# Minibinder design against a rosid F-box/kelch-repeat protein

Target, an F-box/kelch-repeat protein from rosids: MAPHLVLFFHHLTGSSKSFLVCNFLAKSSRIVEFPSYPFAFESLAFVSMPFGYKIFVLCSKFSSNSVFVYDSRVHSWQKFDRFEPILGDNYRQEGVFFNGSLYFTTSEPFSIVCFDLESGRWERLDNELPGDLTFVRLVSDGENKLYLIGGVGRNGISRSMKLWELGGGRNWIEAESLPELMCKKFVSVCYHNYERVYCFWHQGMICVCCYTWPEILYCKVSKRTWHWLPKCPSLPEKWSCGFRWFSFVPELYATV

Starting minibinder: GDSDVEVSSGVYYFLDEKGRPSALNVLLIEKKKELWSVFLFVPASQQKKAERAVDAIIKLAKTGPLTKEKIEAIVKKAGIPDLDLYIFPHKLN

Modelled complex:
């Protein structure tokens, strides 16, 4: 689910770190101060909800070693326990919001963990993942579907890329395989460095990105078709790498 | 003085609702007990002008007090078509 608000992080002089939450349509903004110091995090997520938003902060093991969740409905932070065995490897991607929880993939051996945003409880999913994965990523429309995207191959080299959907029995059901030429291009542009891969949902599309490459690989889910979105011609030439794409949907009545 | 100003800036490129390339210039200025958040949306083709306006706003912040009127004047002087400008001053505790 794309957020209705935009989050900016800023270090305030003489105080803790802060987040700036903006609604450009409503011309409103709010500073949300982080309650702990020193501030160092491994994962950050912003979750839009029908009646507000939450900010999830997974703090570094060497700072607070905790999870903090801001709830905009009550304008306050709650502190929760960190999930010790996995958390050091979760910084490679933001948590994927699905059905009240944030879902994360771990590094090898790959697994999926989730965090319930209301209760603060962690759970490792026991679901058997597809075999021979070279990388995994998650993407969701927020409410109905959770997808797994991954490379399939040997010795860290992806020969194909596939999309799986979480089924009703909590099993991963293969939904799509990327066309071979698109897969070859994608793994080439990321130089088989899958730490560079991230995914997001945008209005019926699953977008698969490498942050060092300006084109976006995307799937129109209803049509089951894959496409490349070309490089934006107005991007400055000196910005040939380091792009990170994101999606948001402005909403006039979203409260900051 | 002018050395007590902390500035963070960045540029984000995106497609607008009609698929046209756009840029968002974000400028966060902390000065004394205030945080000034300035957001300047421009057509991507106009980004050079936006960068000059951002530089002028930073210079203003370092030489005197900020006001919405002064920031708006700098941006208007840049002659950027189809811009949107958002200015959020905040008092810090």
């Amino acid at each position: 689910m794309a957020p209705h608000l935009v989050l900016f992080f800023h270090h305030l002089t003489g105080s803790s770190k802060s987040f700036l939450v903006c609604n450009f349509l409503a011309k409103s903004s709010r500073i949300v101060e982080f309650p702990s110091y020193p501030f160092a995090f491994e994962s950050l997520a912003f979750v839009s909800m029908p009646f507000g938003y939450k900010i999830f902060v997974l703090c570094s093991k060497f700072s607070s070693n905790s999870v903090f969740v801001y709830d905009s409905r009550v304008h306050s932070w709650q502190k929760f326990d960190r999930f010790e065995p996995i958390l050091g490897d979760n910084y490679r991607q933001e948590g994927v919001f699905f059905n009240g929880s944030l879902y994360f993939t771990t590094s090898e051996p790959f697994s999926i963990v989730c965090f319930d945003l209301e209760s603060g409880r962690w759970e490792r999913l026991d679901n058997e993942l597809p075999g021979d994965l070279t990388f995994v990523r998650l993407v969701s429309d927020g409410e109905n579907k959770l997808y797994l995207i991954g490379g399939v191959g040997r010795n860290g080299i992806s020969r194909s890329m596939k999309l799986w959907e979480l089924g009703g029995g909590r099993n991963w059901i293969e939904a799509e395989s990327l066309p071979e030429l698109m897969c070859k291009k994608f793994v080439s542009v990321c130089y088989h460095n899958y730490e560079r891969v991230y995914c997001f949902w945008h209005q019926g599309m699953i977008c698969v990105c490498c942050y060092t490459w300006p084109e976006i690989l995307y799937c129109k889910v209803s049509k089951r078709t894959w496409h490349w979105l070309p490089k934006c011609p107005s991007l400055p030439e000196k910005w040939s790498c380091g792009f990170r794409w994101f999606s948001f949907v402005p909403e006039l009545y979203a409260t900051v | 003085g002018d050395s007590d100003v902390e500035v963070s800036s960045g540029v984000y490129y995106f497609l607008d609702e009609k698929g046209r390339p756009s840029a968002l210039n974000v400028l966060l200025i902390e000065k004394k007990k205030e945080l000034w958040s300035v957001f300047l949306f421009v057509p991507a083709s106009q980004q050079k002008k936006a960068e000059r306006a951002v530089d002028a706003i930073i210079k203003l912040a370092k030489t005197g007090p900020l006001t919405k009127e002064k920031i708006e004047a700098i941006v208007k002087k840049a002659g950027i078509p189809d811009l949107d400008l958002y200015i959020f001053p905040h008092k810090l505790n």

Nothing here is measured: all structures and effects on binding are a model's predictions.

## The binder's C-terminal loop and position 8

Trial 1 makes L92V, and with it in place the target is predicted to be engaged less well than by the parent, here the starting design. The mutation shortens a hydrophobic side chain in the binder's C-terminal loop. Neither design can be placed reliably on the target, so contacts offer no explanation. The parent stays.

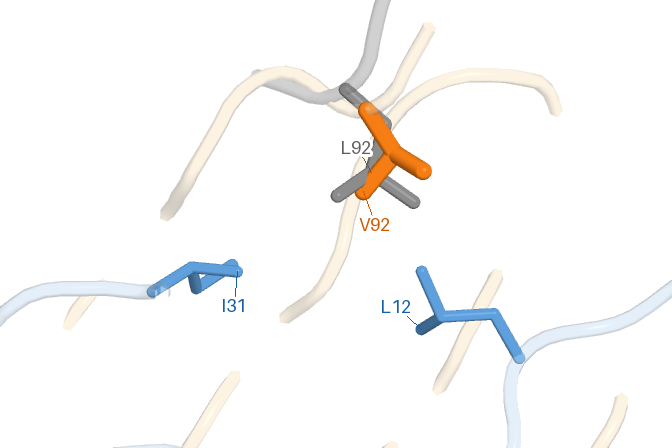
L92V with target L12 and I31; in all close-ups the old side chain is gray, the new one orange and target residues blue. Dashes in these pictures mark polar contacts in a single prediction; the description keeps to bonds found in a majority of the models.

In trial 2, E30D+L92A seems to diminish predicted affinity. It shortens an acidic side chain on binder strand 2 and cuts the loop leucine to a methyl group. The binding mode remains uncertain, leaving the cause unknown, and both mutations are dropped.

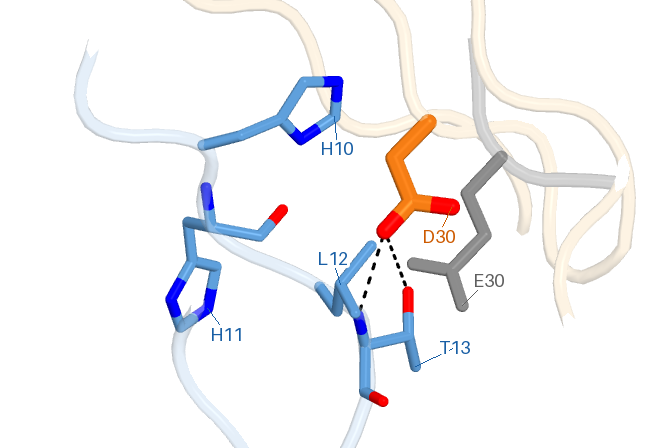
E30D with target H10, H11, L12 and T13.

In the S8K+E17A variant of trial 3, the binder's modelled hold on the target is stronger, and a well-defined complex emerges. K8, on binder strand 1, hydrogen-bonds to the backbone of target H11 and lies against H11 and L12. Binder A17, in a loop, only grazes target Q203 and F248. Lysine's longer reach may help, as may removing a charge near F248, but the effects are not separated. This becomes the parent.

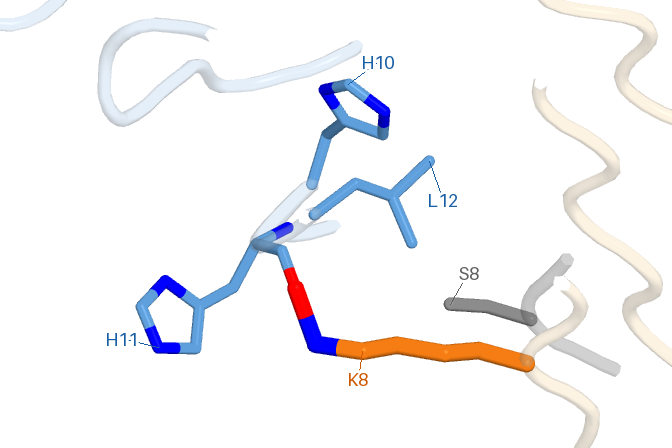
S8K with target H10, H11 and L12.

In trial 4, the computed affinity conferred by K8Y+Y12I trails that of the parent. Strand 1 gives up both the lysine that meets target H11 and L12 and the ring that rests on target F246. The binder's placement becomes uncertain, and either loss could be responsible. Neither mutation is kept.

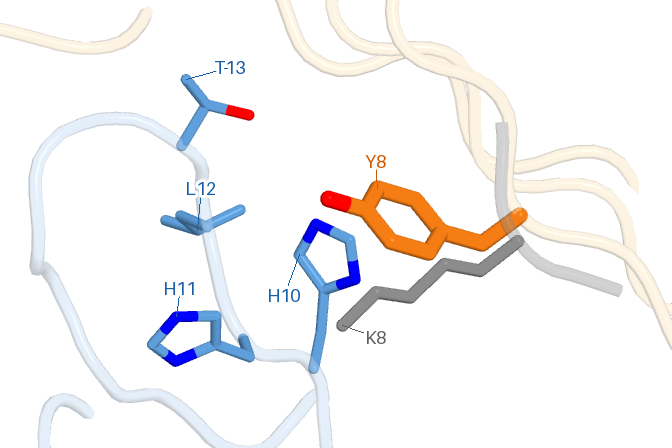
K8Y with target H10, H11, L12 and T13.

## The binder's sheet, facing target F24 and W245

With K8T+F88Y in place in trial 5, the target is predicted to be engaged far worse than by the parent. Besides shortening residue 8, the pair adds a hydroxyl to F88 on binder strand 4, which sits against target C22, F24, K27, S28 and S29. That site may have little room for a polar group, but the variant yields no dependable complex to inspect and is discarded.

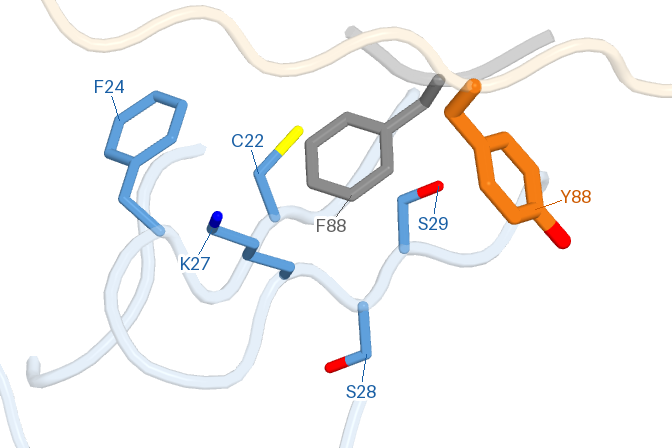
F88Y with target C22, F24, K27, S28 and S29.

In trial 6, P21R+H90F appears to lower predicted affinity. In the parent, P21 on strand 2 leans on target W245, while H90 on strand 4 hydrogen-bonds to target S29 and touches I31. Arginine replaces a compact ring with a flexible charge, and a phenylalanine side chain cannot make that hydrogen bond. Either might explain why the variant has no clear binding mode. The parent stands.

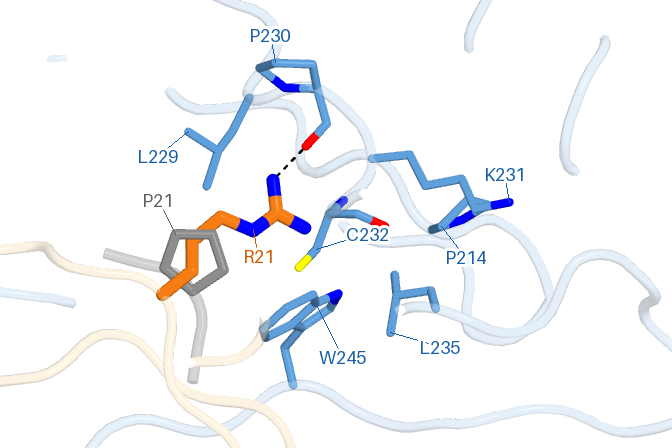
P21R with target C232, L235 and W245.

In the Y13A+H90N variant of trial 7, the computed hold is far weaker. Y13, on binder strand 1, normally lies against target L235 and W245 while its backbone pairs with target F246. Alanine removes the ring, and asparagine may be a poor substitute for histidine beside target S29. The variant cannot be positioned reliably, the loss cannot be assigned to one mutation, and both are dropped.

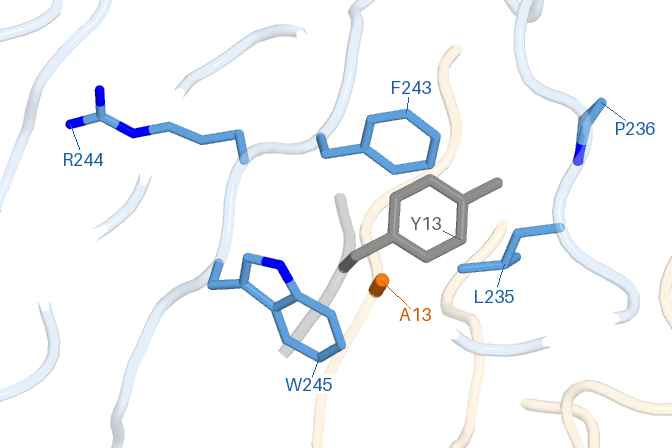
Y13A with target L235, P236 and W245.

Trial 8 makes Y13V alone, and its expected affinity falls short of the parent's. The complex is again poorly defined. Valine suits a strand and can still make backbone hydrogen bonds, so the result suggests that tyrosine's reach toward target L235 and W245 matters. The binder keeps Y13.

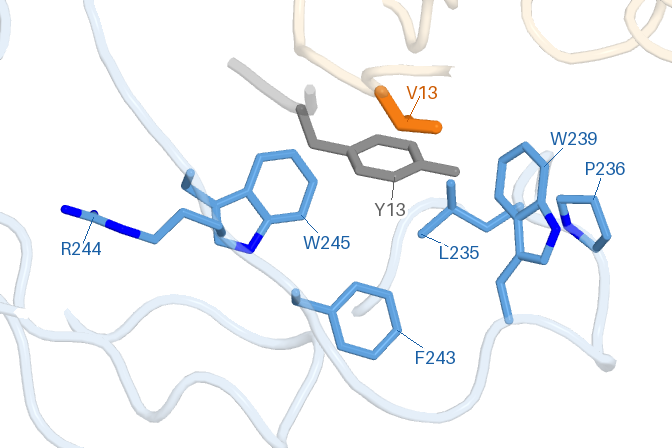
Y13V with target L235, F243 and W245.

With F39L in place in trial 9, modelled engagement is far poorer than the parent's. F39, on binder strand 3, nestles among target F8, L20, C22 and F24, whereas the leucine variant has no trustworthy placement. Hydrophobicity alone seems insufficient, and this nonpolar patch probably needs the broad, flat ring. F39 stays.

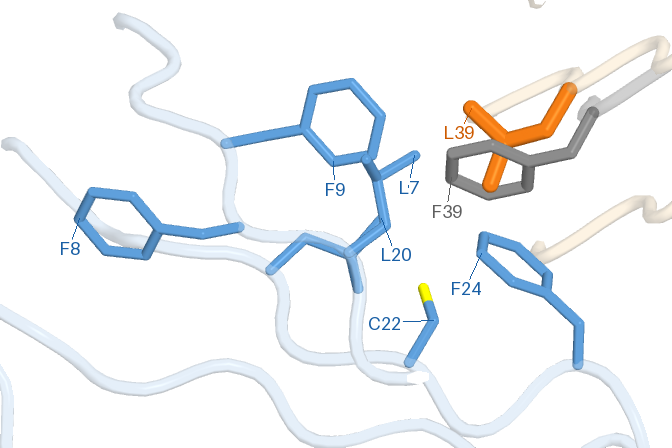
F39L with target F8, L20, C22 and F24.

In trial 10, S37A seems to enhance predicted affinity. This residue on binder strand 3 only brushes target L20, both before and after, so the contacts do not explain the gain. Removing a hydroxyl beside a nonpolar surface may reduce the cost of shedding water. S37A joins the parent.

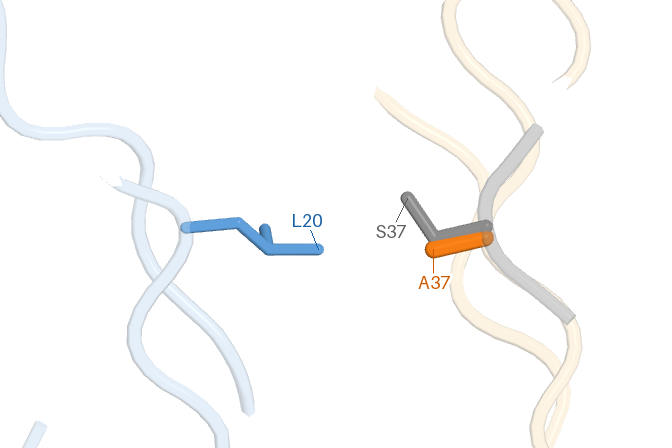
S37A with target L20.

In the Y86W variant of trial 11, the predicted hold is weaker. On binder strand 4, tyrosine touches target F24, and tryptophan also reaches K27, but the binder shifts. Its Y13, F14 and P21 gain contacts with target S234, while its Y12, Y13 and L15 lose target F246, W245 and I216, respectively. The bulkier ring appears to cost hydrophobic packing elsewhere and is not kept.

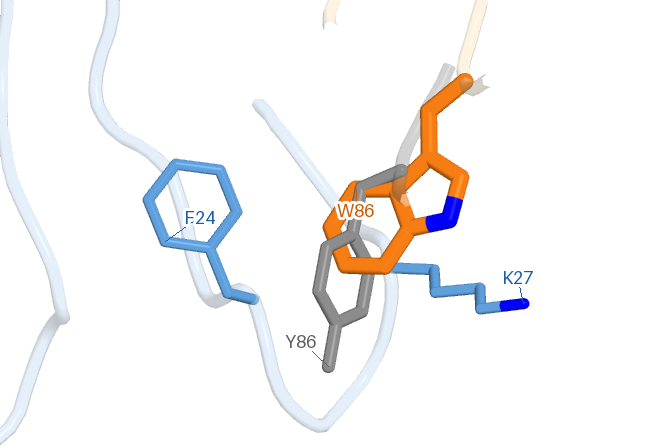
Y86W with target F24 and K27.

In trial 12, the computed affinity conferred by E6K roughly equals that of the parent. Both side chains lie against target L12 from binder strand 1, which suggests that this contact relies on their aliphatic stems more than on charge. The parent retains E6.

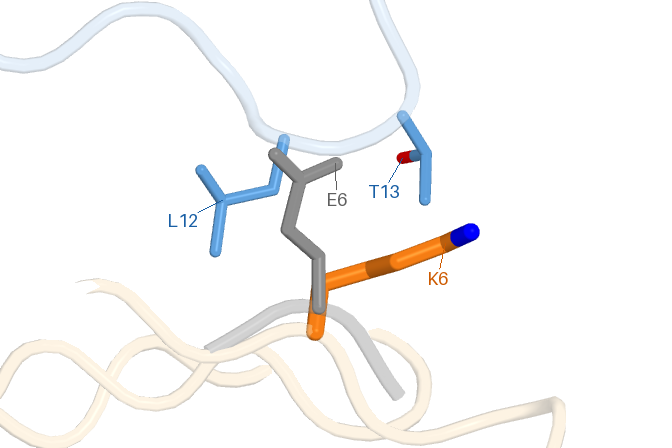
E6K with target L12 and T13.

With F88Y alone in trial 13, the target is predicted to be engaged less well than by the parent. The ring still meets target F24 and K27 but loses C22, S28 and S29, while binder Y13 gains target F243. The hydroxyl probably keeps the ring from seating fully, which may also have contributed in trial 5. F88 stays.

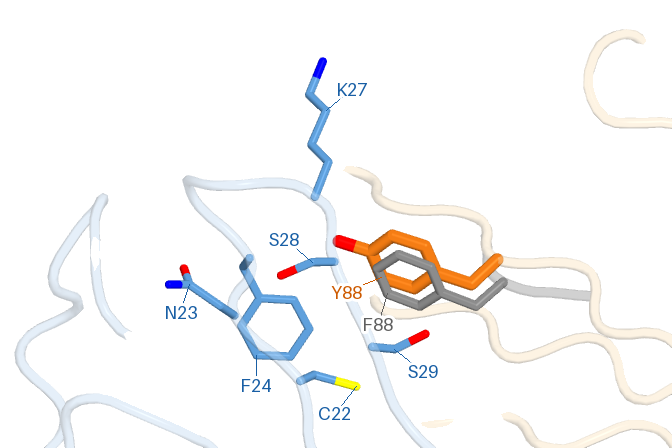
F88Y with target C22, F24, K27, S28 and S29.

## The loop at position 44 and strand 1

In trial 14, A44L+P89K appears to raise modelled affinity. In a binder loop, A44 only skims target C232, S234 and L235, whereas L44 settles against C232 and L235. Binder L15 gains packing with target F200 and a backbone pairing with F248, while binder H90 loses target L20. Residue 89, on strand 4, has no lasting target contact in either form. Leucine filling a nonpolar gap is a plausible cause, but removing a proline could also steady the strand. Both mutations enter the parent.

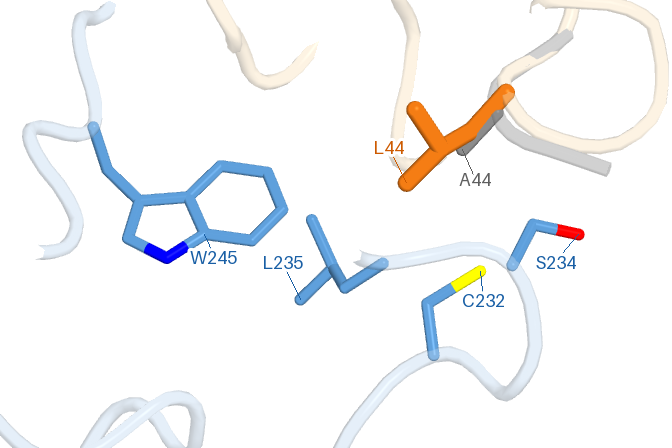
A44L with target C232, S234, L235 and W245.

In the K8W+D16Q variant of trial 15, the hold is expected to be weaker. In this parent K8 only grazes target H10, and W8 finds no steady partner. Binder residue 16, also on strand 1, keeps its backbone hydrogen bond to target H202. Binder L24 and L35 gain target F24 and I31, respectively, while binder F41 and Y86 lose target F24 and K27. These mixed changes give no clear cause, and the pair is dropped.

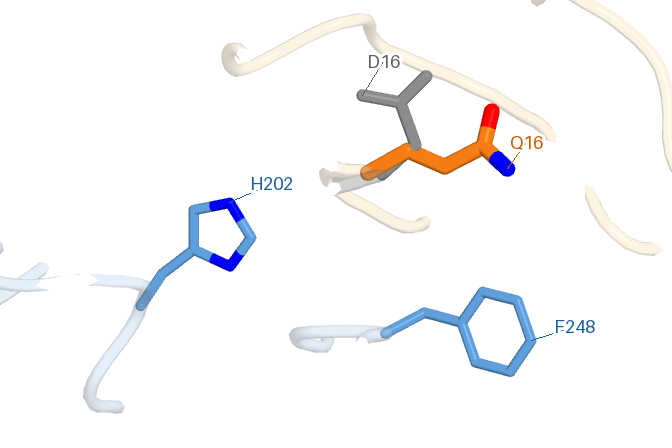
D16Q with target H202 and F248.

In trial 16, the predicted affinity conferred by F14Y+R52K exceeds that of the parent. Y14, on binder strand 1, rests on target F246 and F248 just as phenylalanine does, and residue 52 on helix 1 makes no persistent target contact either way. Binder Y86 loses target K27, and binder L92 loses target H11. The contacts do not account for the improvement. Both mutations are carried forward.

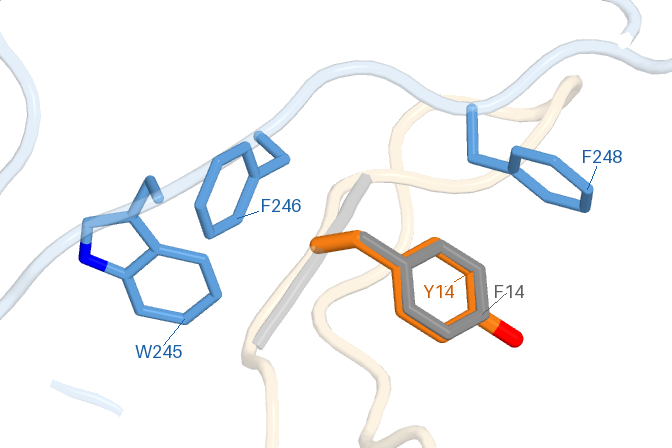
F14Y with target W245, F246 and F248.

With E6K+Q46E in place in trial 17, the target is predicted to be engaged about as well as by the parent. Binder residue 6 again touches target L12 with either charge, and binder loop residue 46 has no stable target contact before or after. The parent is unchanged.

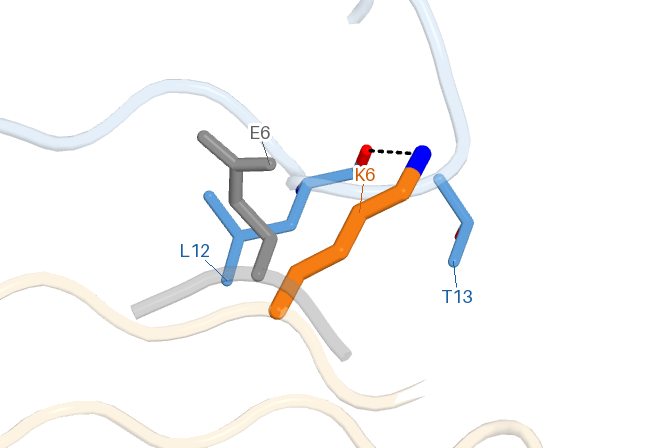
E6K with target L12 and T13.

## What the target wants from a binder

The best design comes from trial 16 and carries S8K+F14Y+E17A+S37A+A44L+R52K+P89K. It is predicted to bind far better than the starting design, with a well-defined interface.

Final sequence: GDSDVEVKSGVYYYLDAKGRPSALNVLLIEKKKELWAVFLFVPLSQQKKAEKAVDAIIKLAKTGPLTKEKIEAIVKKAGIPDLDLYIFKHKLN

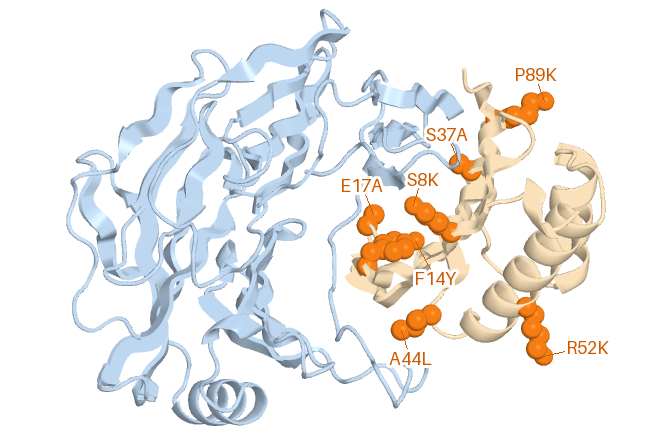
The whole final complex, with the target pale blue, the binder pale orange and side chains that differ from the start as orange spheres.

The predictions favor a binder sheet with a largely aromatic and hydrophobic face. On strand 1, binder Y13 and L15 pair with the target backbone at F246, and L15 also at F248. The models prefer a large ring at position 13 against target L235 and W245. Alongside it, binder Y12 and Y14 cover target F246, L15 reaches target F200 and I216, and P21 meets target W245, though none of these is tested alone.

Around target C22 and F24, the predictions favor phenylalanine at binder positions 39 and 88 and tyrosine at 86, with binder H90 retained for its hydrogen bond to target S29. Alanine is preferred to serine at 37. Leucine at 44 fits against target C232 and L235, although its benefit, like that of K8, A17 and Y14, is seen only with a second mutation. Position 6 accepts either charge.

The predictions argue against trading the rings at 13 and 39 for smaller aliphatic groups, adding a hydroxyl at 88 or enlarging 86. Every paired mutation that replaces binder K8, Y12, P21 or H90 also fares worse. An extra local contact is no guarantee of better predicted binding when it disturbs packing elsewhere in the sheet.